Mutating a minibinder against a Sordariomycetes protein

The binder covers a largely helical surface of its target, where nonpolar and aromatic side chains lie among polar ones, bordered by charged loops. The target is a type I restriction enzyme R protein N-terminal domain-containing protein from Sordariomycetes, possibly just one domain of it.

Target sequence: MPLLCECRVKHVTTRLWEYIFNHVIFTDDKWVVSSQQPPTHQPGELRRVDLVVEKMDSSATTVGTLLCLEAKRANASPSDIQELEYQAFTAACVYYVETGIKHVWTMTCVGSSARLWIFSERSTYLIPFILAGQDLAERSKYLEIYTHGREIADGLEYIRSPGRLRENCST

The starting minibinder has 64 residues: SEEELIKRAKELLQEAVDAKGNEKEFKERLKEFLWFIRDNGMVSKEARELVNLAIKILSDYKEQ

A model of the two together, with the target as the first chain:
Amino acid sequence: MPLLCECRVKHVTTRLWEYIFNHVIFTDDKWVVSSQQPPTHQPGELRRVDLVVEKMDSSATTVGTLLCLEAKRANASPSDIQELEYQAFTAACVYYVETGIKHVWTMTCVGSSARLWIFSERSTYLIPFILAGQDLAERSKYLEIYTHGREIADGLEYIRSPGRLRENCST
Amino acid sequence: SEEELIKRAKELLQEAVDAKGNEKEFKERLKEFLWFIRDNGMVSKEARELVNLAIKILSDYKEQ
Repeated sequence: MPLLCECRVKHVTTRLWEYIFNHVIFTDDKWVVSSQQPPTHQPGELRRVDLVVEKMDSSATTVGTLLCLEAKRANASPSDIQELEYQAFTAACVYYVETGIKHVWTMTCVGSSARLWIFSERSTYLIPFILAGQDLAERSKYLEIYTHGREIADGLEYIRSPGRLRENCST
Repeated sequence: SEEELIKRAKELLQEAVDAKGNEKEFKERLKEFLWFIRDNGMVSKEARELVNLAIKILSDYKEQ
């Protein structure tokens, strides 16, 4: 049972954030939260991000990807956190290559803690969104949901809102 | 080895550059490059510089 326990630990993080996304933040029926999805809907794409939040139109056709989320279990090492953040960055890059959309939000999660980012095609890496400082792979920059859940929710609600950084890049 | 991975990543990126005459092929080659970087955990400064170069190449392509 050791392999099953390890898989369950990894999936517990994703299940927590999937629950929060579906039941707290992206509750309107225009949002679809999907697990283990490619950053785009290209046929034959085998690579996956842990969670994707997509906007749907009235015909249930995907309008686009709002947010890509990558996760690690709570006891991730500093090198695991570096890899985690890089995975979110490369997923955003793939989305830009496929769609031409110059900005997409990303979220990285270590257990019940999280960090929010924006990808911009004009930047050399992810830009931190809800916490000051440019420190990369820094565990102390991750906001724990149990103590800073309001800050995380505020950031996600901002991302959910129209007319901010998401819209300024289309032109 | 890291050197072999970087060499292969550069080859993949060059294949994308060589395919610029066909937008579909160009984008597919760029995606293959990015997934290669991710699949091999290539987080070094040199690997990141290659990713930055790939994104700049795409941005320049779209401006033409």

All structures and effects on binding are computed, and none has been tested by experiment. Each variant is made from, and compared with, the current lead, meaning the best design so far.

Q: In binder helix 3, S59 hydrogen-bonds to target E121. Explain briefly how S59→R changes binding.

A: It boosts predicted binding and is carried forward. Arginine forms a salt bridge with target E121, hydrogen-bonds to its backbone, and lies against both E121 and R122. These contacts probably outweigh repulsion from the positive R122.

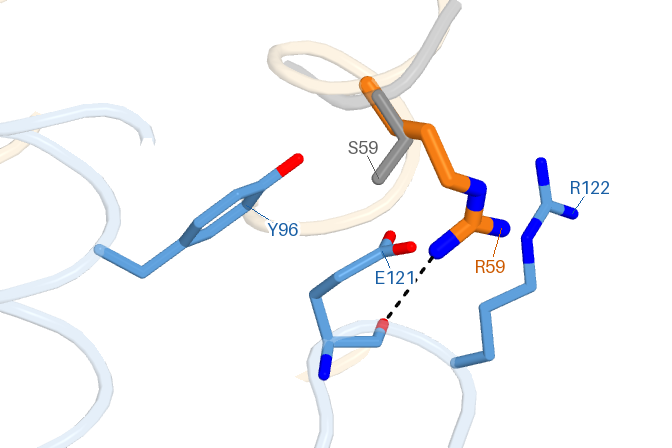
S59→R, with the old side chain gray, the new one orange, and target Y96, E121 and R122 blue. Dashes in these pictures mark polar contacts in a single prediction; the text counts only contacts that most of the models share.

Q: L34, in binder helix 2, rests on target C93 and V94. Is the L34→F variant a poorer binder than the current lead?

A: Yes, it is predicted to be far poorer. Phenylalanine keeps target C93 but trades V94 for V97, and several contacts elsewhere disappear. The ring may be too bulky to sit properly against the target helix.

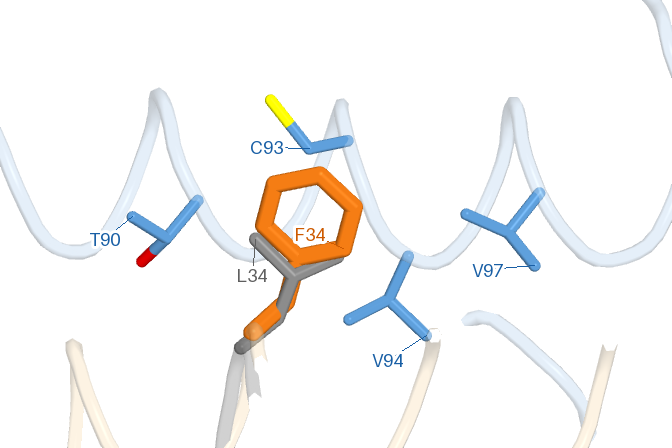
L34→F beside target C93, V94 and V97.

Q: Binder L30, in helix 2, touches target V97. Does L30→R reduce affinity?

A: Yes, it sharply reduces predicted affinity. Arginine still touches V97, but the binder shifts, and its K27 and K31 lose contact with that valine. A charged group seems ill suited to this nonpolar spot.

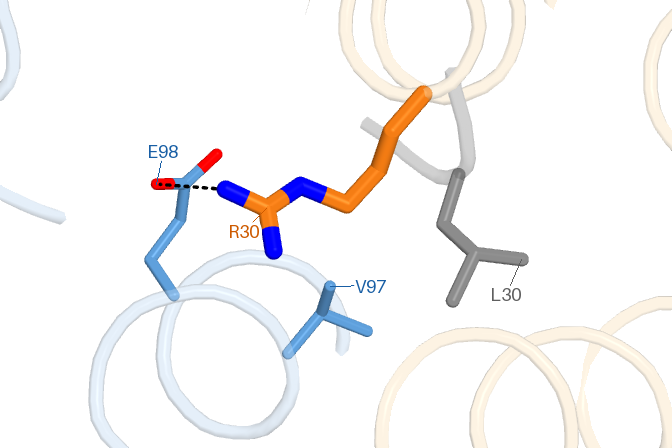
L30→R near target V97 and E98.

Q: R38, in binder helix 2, forms a salt bridge with target E70, hydrogen-bonds to the backbone of target R48 and touches Q87. Is binding impaired by R38→L?

A: Yes, modelled binding is impaired. Leucine meets target Q87 and T90 but cannot make either polar interaction, which likely accounts for the loss.

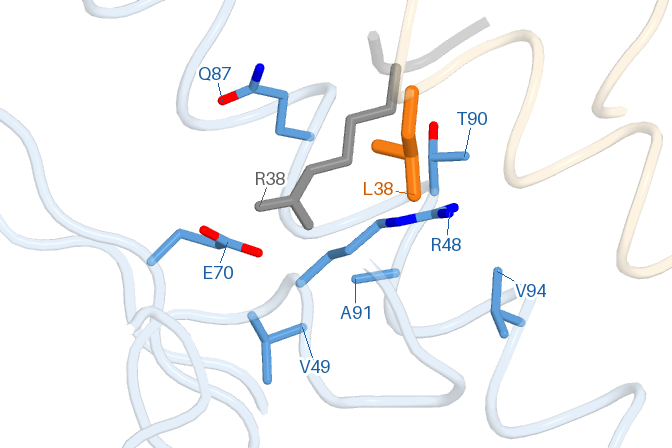
R38→L with target R48, E70, Q87 and T90.

Q: Binder K31, in helix 2, lies along target V94, V97 and E98, pairing with the charge of E98. How does K31→R change binding?

A: It leaves predicted binding about as is, and lysine stays. Arginine keeps those contacts, as suits another long, positive side chain, and reaches target Q42 without evident benefit.

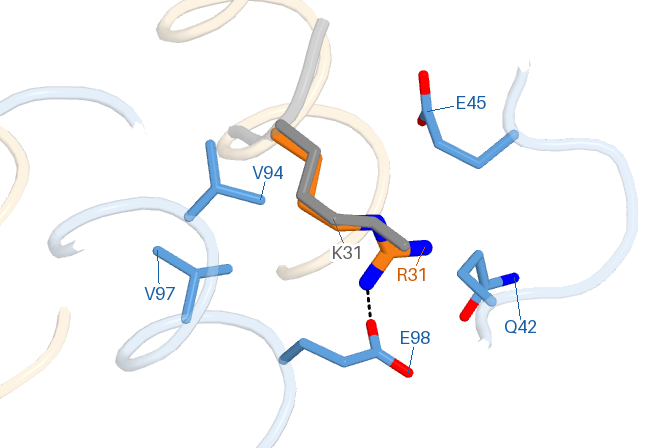
K31→R among target Q42, V94, V97 and E98.

Q: Binder L30 sits against target V97. Is the uncharged L30→F variant a poorer binder than the current lead?

A: Yes, much poorer in the prediction. The ring still meets V97, but binder I55 loses target Y96, and a hydrogen bond to target Y86 goes. Since arginine also fares badly, leucine's size and shape may matter as well as its nonpolar character.

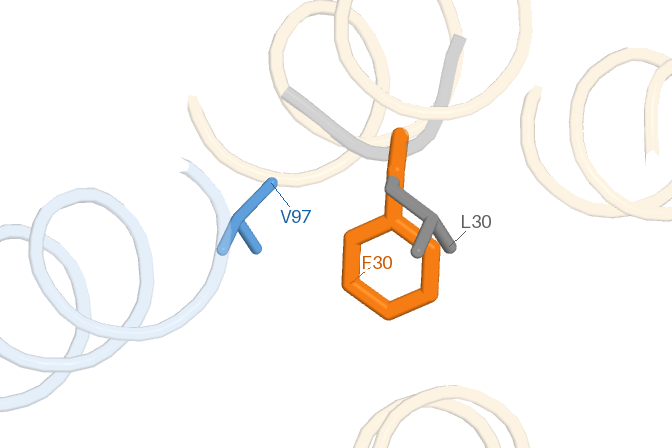
L30→F next to target V97.

Q: W35, in binder helix 2, contacts target R47 in a loop and V94 in a helix. Does W35→V reduce affinity?

A: Yes, it reduces computed affinity. Valine makes no lasting contact with the target, probably because it is too short to reach either surface.

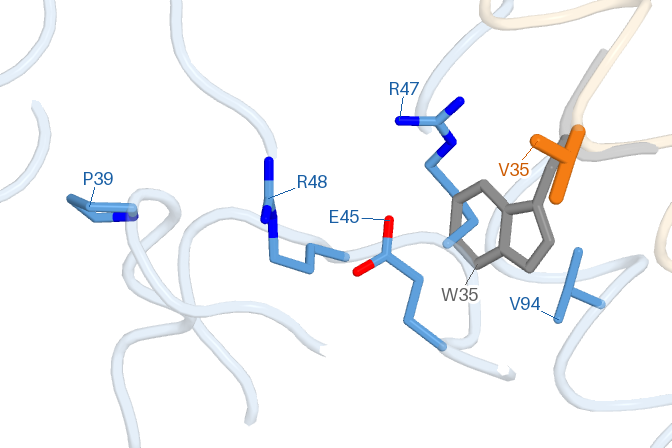
W35→V with target R47 and V94.

Q: L58, in binder helix 3, leans on target Y96 and V97. Is binding impaired by L58→F?

A: Not at all; predicted binding is enhanced, and this variant becomes the current lead. Phenylalanine touches the same pair. Binder K27 and K62 gain hydrogen bonds to the target backbone at E98 and G100, while binder R59 loses its salt bridge. The gain could come from the ring or from these wider adjustments.

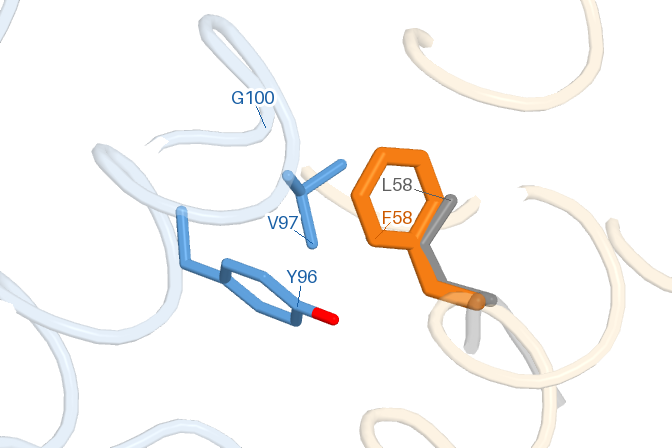
L58→F beside target Y96, V97 and G100.

Q: The binder's own R48, in helix 3, lies against target Y86 and Y125. What does R48→F do to binding?

A: Predicted binding hardly changes, so arginine stays. Phenylalanine contacts both tyrosines, and its backbone hydrogen-bonds to Y86. A positive charge appears unnecessary here.

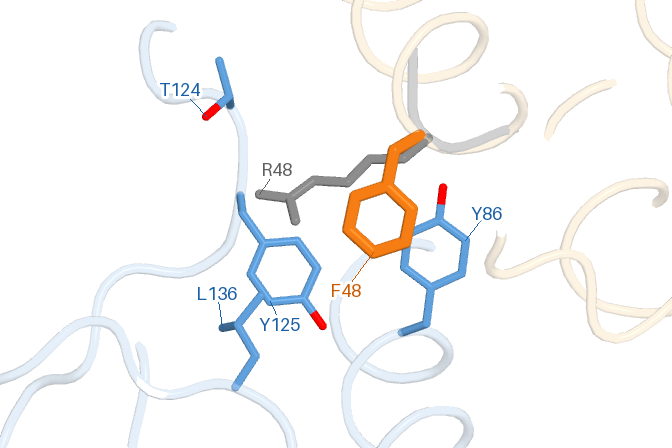
R48→F in the binder, with target Y86 and Y125.

Q: V51, in binder helix 3, touches target F89. Is the V51→F variant a poorer binder than the current lead?

A: Yes, it is expected to be far poorer. The ring reaches target Y86, T90 and C93 as well as F89, while binder N52 loses target T124. The added contacts may reflect crowding in a space that fits valine.

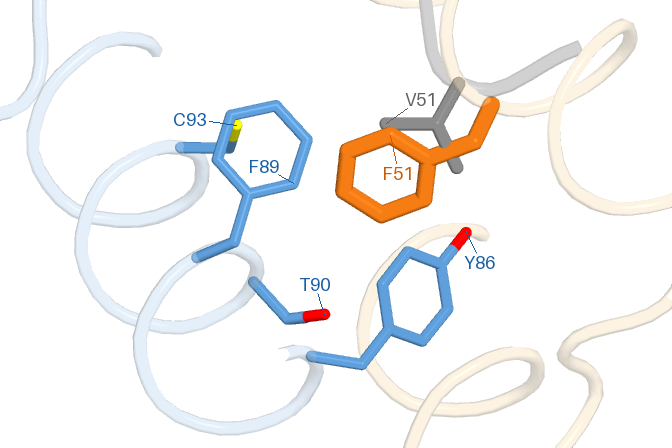
V51→F among target Y86, F89, T90 and C93.

Q: Binder F58 covers target Y96 and V97. Does F58→A reduce affinity?

A: No, modelled affinity is about the same, and the current lead keeps phenylalanine. Alanine only grazes the pair, while binder I55 gains contact with target E121 and binder R59 recovers its salt bridge. These may compensate, but the result casts doubt on bulk as the reason phenylalanine beats leucine.

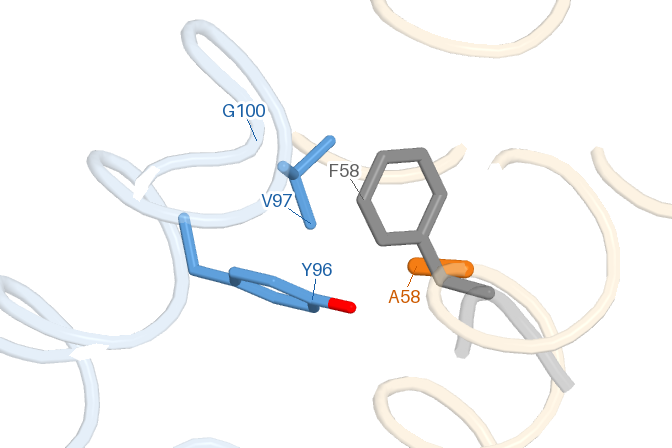
F58→A near target Y96 and V97.

Q: E28, in binder helix 2, only brushes target Q42. Is binding impaired by E28→F?

A: No, predicted binding is preserved, and the mutation is not kept. The ring finds no stable partner, suggesting that this position lies at the fringe of the interface.

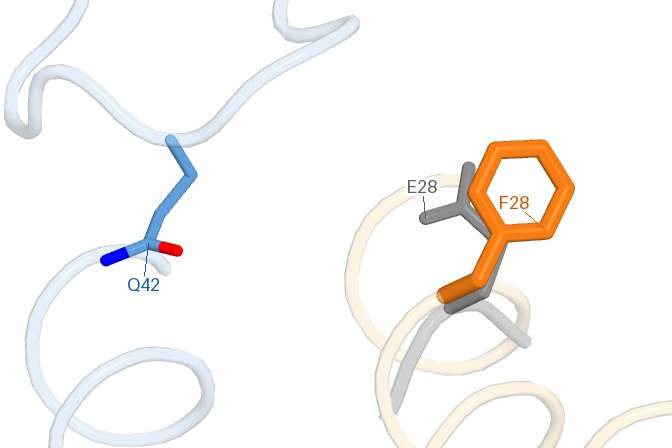
E28→F with target Q42.

Q: In the current lead, binder W35 touches target E45, R47 and V94. Explain briefly how W35→E changes binding.

A: It leaves computed binding roughly as is, and tryptophan stays. Glutamate contacts target L46 and hydrogen-bonds to the backbone of R47. Unlike valine, it keeps a hold on the target loop, which may make up for the missing ring.

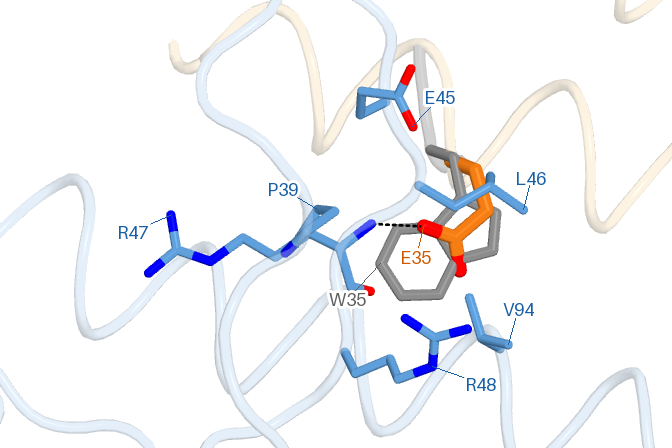
W35→E beside target E45, L46, R47 and V94.

Q: E32, in binder helix 2, has no regular partner on the target. Is the E32→D variant a poorer binder than the current lead?

A: No, it is predicted to be equivalent, and the current lead stands. Aspartate keeps the charge and likewise stays clear of the target, so its shorter length probably matters little.

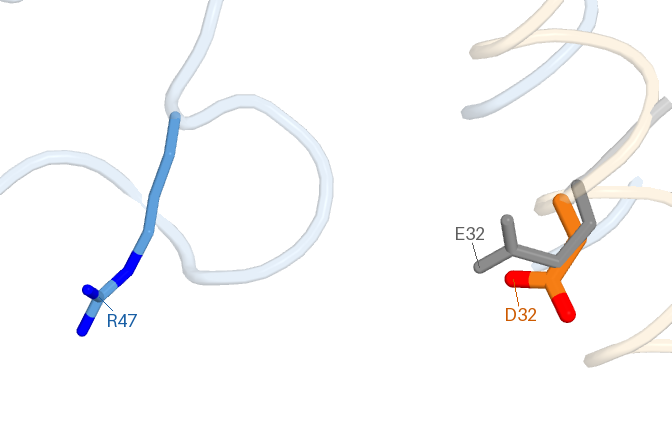
E32→D with target R47.

Q: Binder R38 engages target E70, Q87 and the backbone of target R48. Does R38→Y reduce affinity?

A: No, it raises predicted affinity and joins the current lead. Tyrosine keeps the backbone hydrogen bond, replaces the E70 salt bridge with a hydrogen bond, and nestles against target R48, E70, Q87 and A91. Its own backbone bonds to Q87, and binder L34 and I37 gain contact with target T90. A ring tipped with a hydroxyl seems to offer both snug packing and the polar links that leucine lacks.

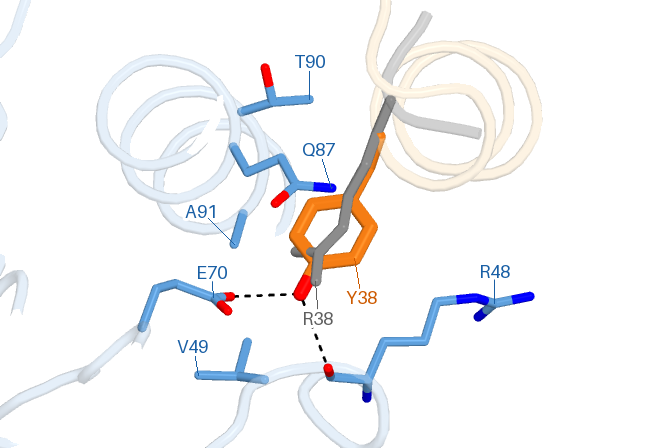
R38→Y among target R48, E70, Q87 and A91.

Q: E63, near the end of binder helix 3, forms a salt bridge with target R122. Is binding impaired by E63→A?

A: Yes, predicted binding is impaired. Alanine loses touch with the target, and binder K62 replaces R59 as the salt-bridge partner of target E121. Losing the charge pair with R122 is the likely cost.

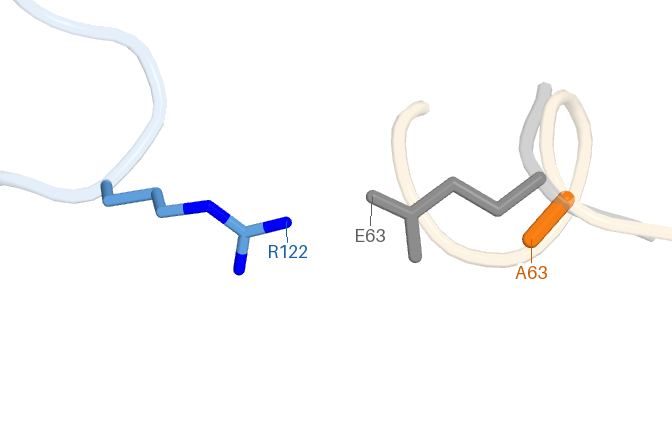
E63→A near target R122.

Q: Binder W35 now rests on target R48, A91 and V94. How does W35→L change binding?

A: It erodes modelled binding. Leucine keeps only V94. Like valine, and unlike glutamate, it gives up the target loop, which supports the idea that this position needs to reach it.

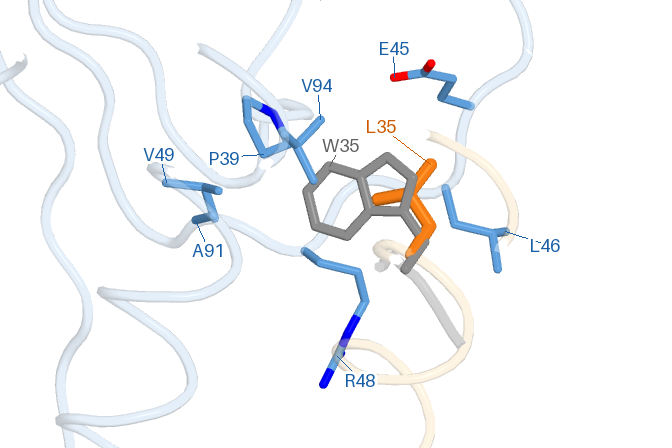
W35→L with target R48, A91 and V94.

Q: Binder Y38 contacts target R48, E70, Q87 and A91, hydrogen-bonding with all but the alanine. Is the Y38→V variant a poorer binder than the current lead?

A: Yes, it is predicted to be poorer. Valine touches only target T90, and binder D39 no longer lies against target R48. As with leucine, a short nonpolar side chain apparently cannot serve this polar site.

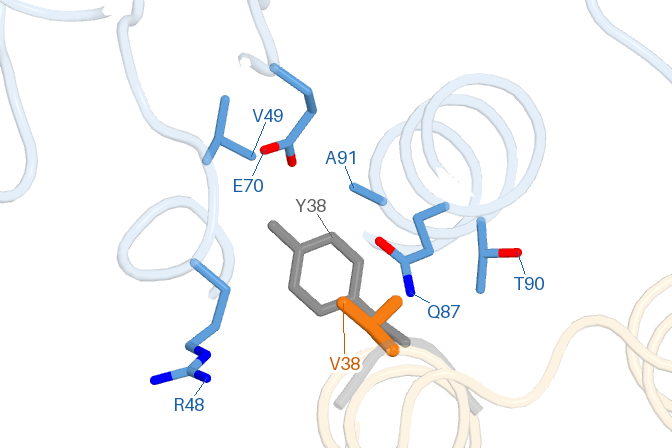
Y38→V beside target R48, E70, Q87 and T90.

Q: Binder K31 forms salt bridges with target E45 and E98 and lies across V94 and V97. Does K31→A reduce affinity?

A: No, predicted affinity is essentially unchanged, and lysine stays. Alanine loses both bridges and scarcely reaches the target. New contacts elsewhere, such as binder L34 with target V97, may compensate, or the bridges may contribute little.

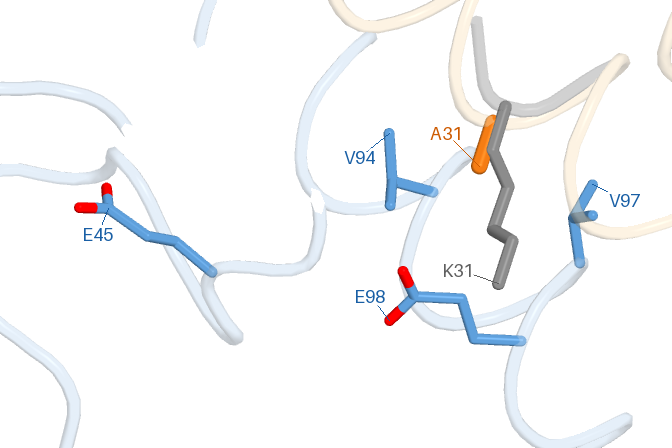
K31→A with target E45, V94, V97 and E98.

The best design overall carries S59→R, L58→F and R38→Y. It is predicted to bind far better than the starting design, and its interface is modelled with confidence.

Final sequence: SEEELIKRAKELLQEAVDAKGNEKEFKERLKEFLWFIYDNGMVSKEARELVNLAIKIFRDYKEQ

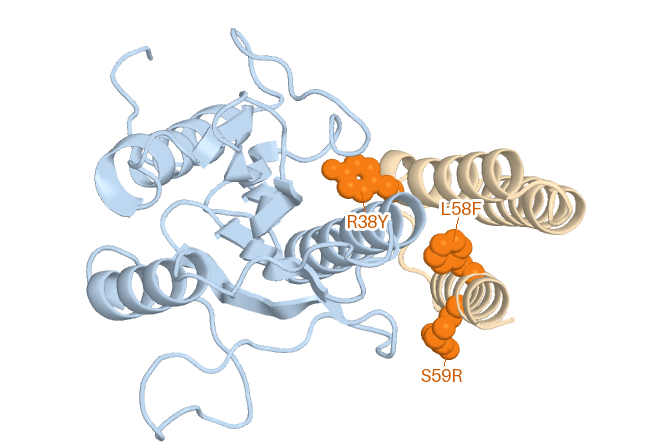
The final complex, with the target pale blue, the binder pale orange, and side chains that differ from the start as orange spheres.

The predictions favor a binder that meets the target's helical face with modestly sized aliphatic side chains: leucine at binder positions 30 and 34, and valine at 51. Phenylalanine at any of these, or arginine at 30, carries a large predicted penalty. Binder position 38 does best with tyrosine, which hydrogen-bonds to target E70 and the backbone of target R48. Position 35 favors a side chain that reaches the neighboring target loop, as tryptophan and glutamate do. Leucine and valine are disfavored at both positions.

Along binder helix 3, the predictions favor arginine at 59 and glutamate at 63, complementing target E121 and R122. At binder position 58, phenylalanine beats leucine, yet alanine does about as well as phenylalanine, so a ring seems optional. Binder positions 28, 31, 32 and 48 tolerate the substitutions tried, with no predicted gain.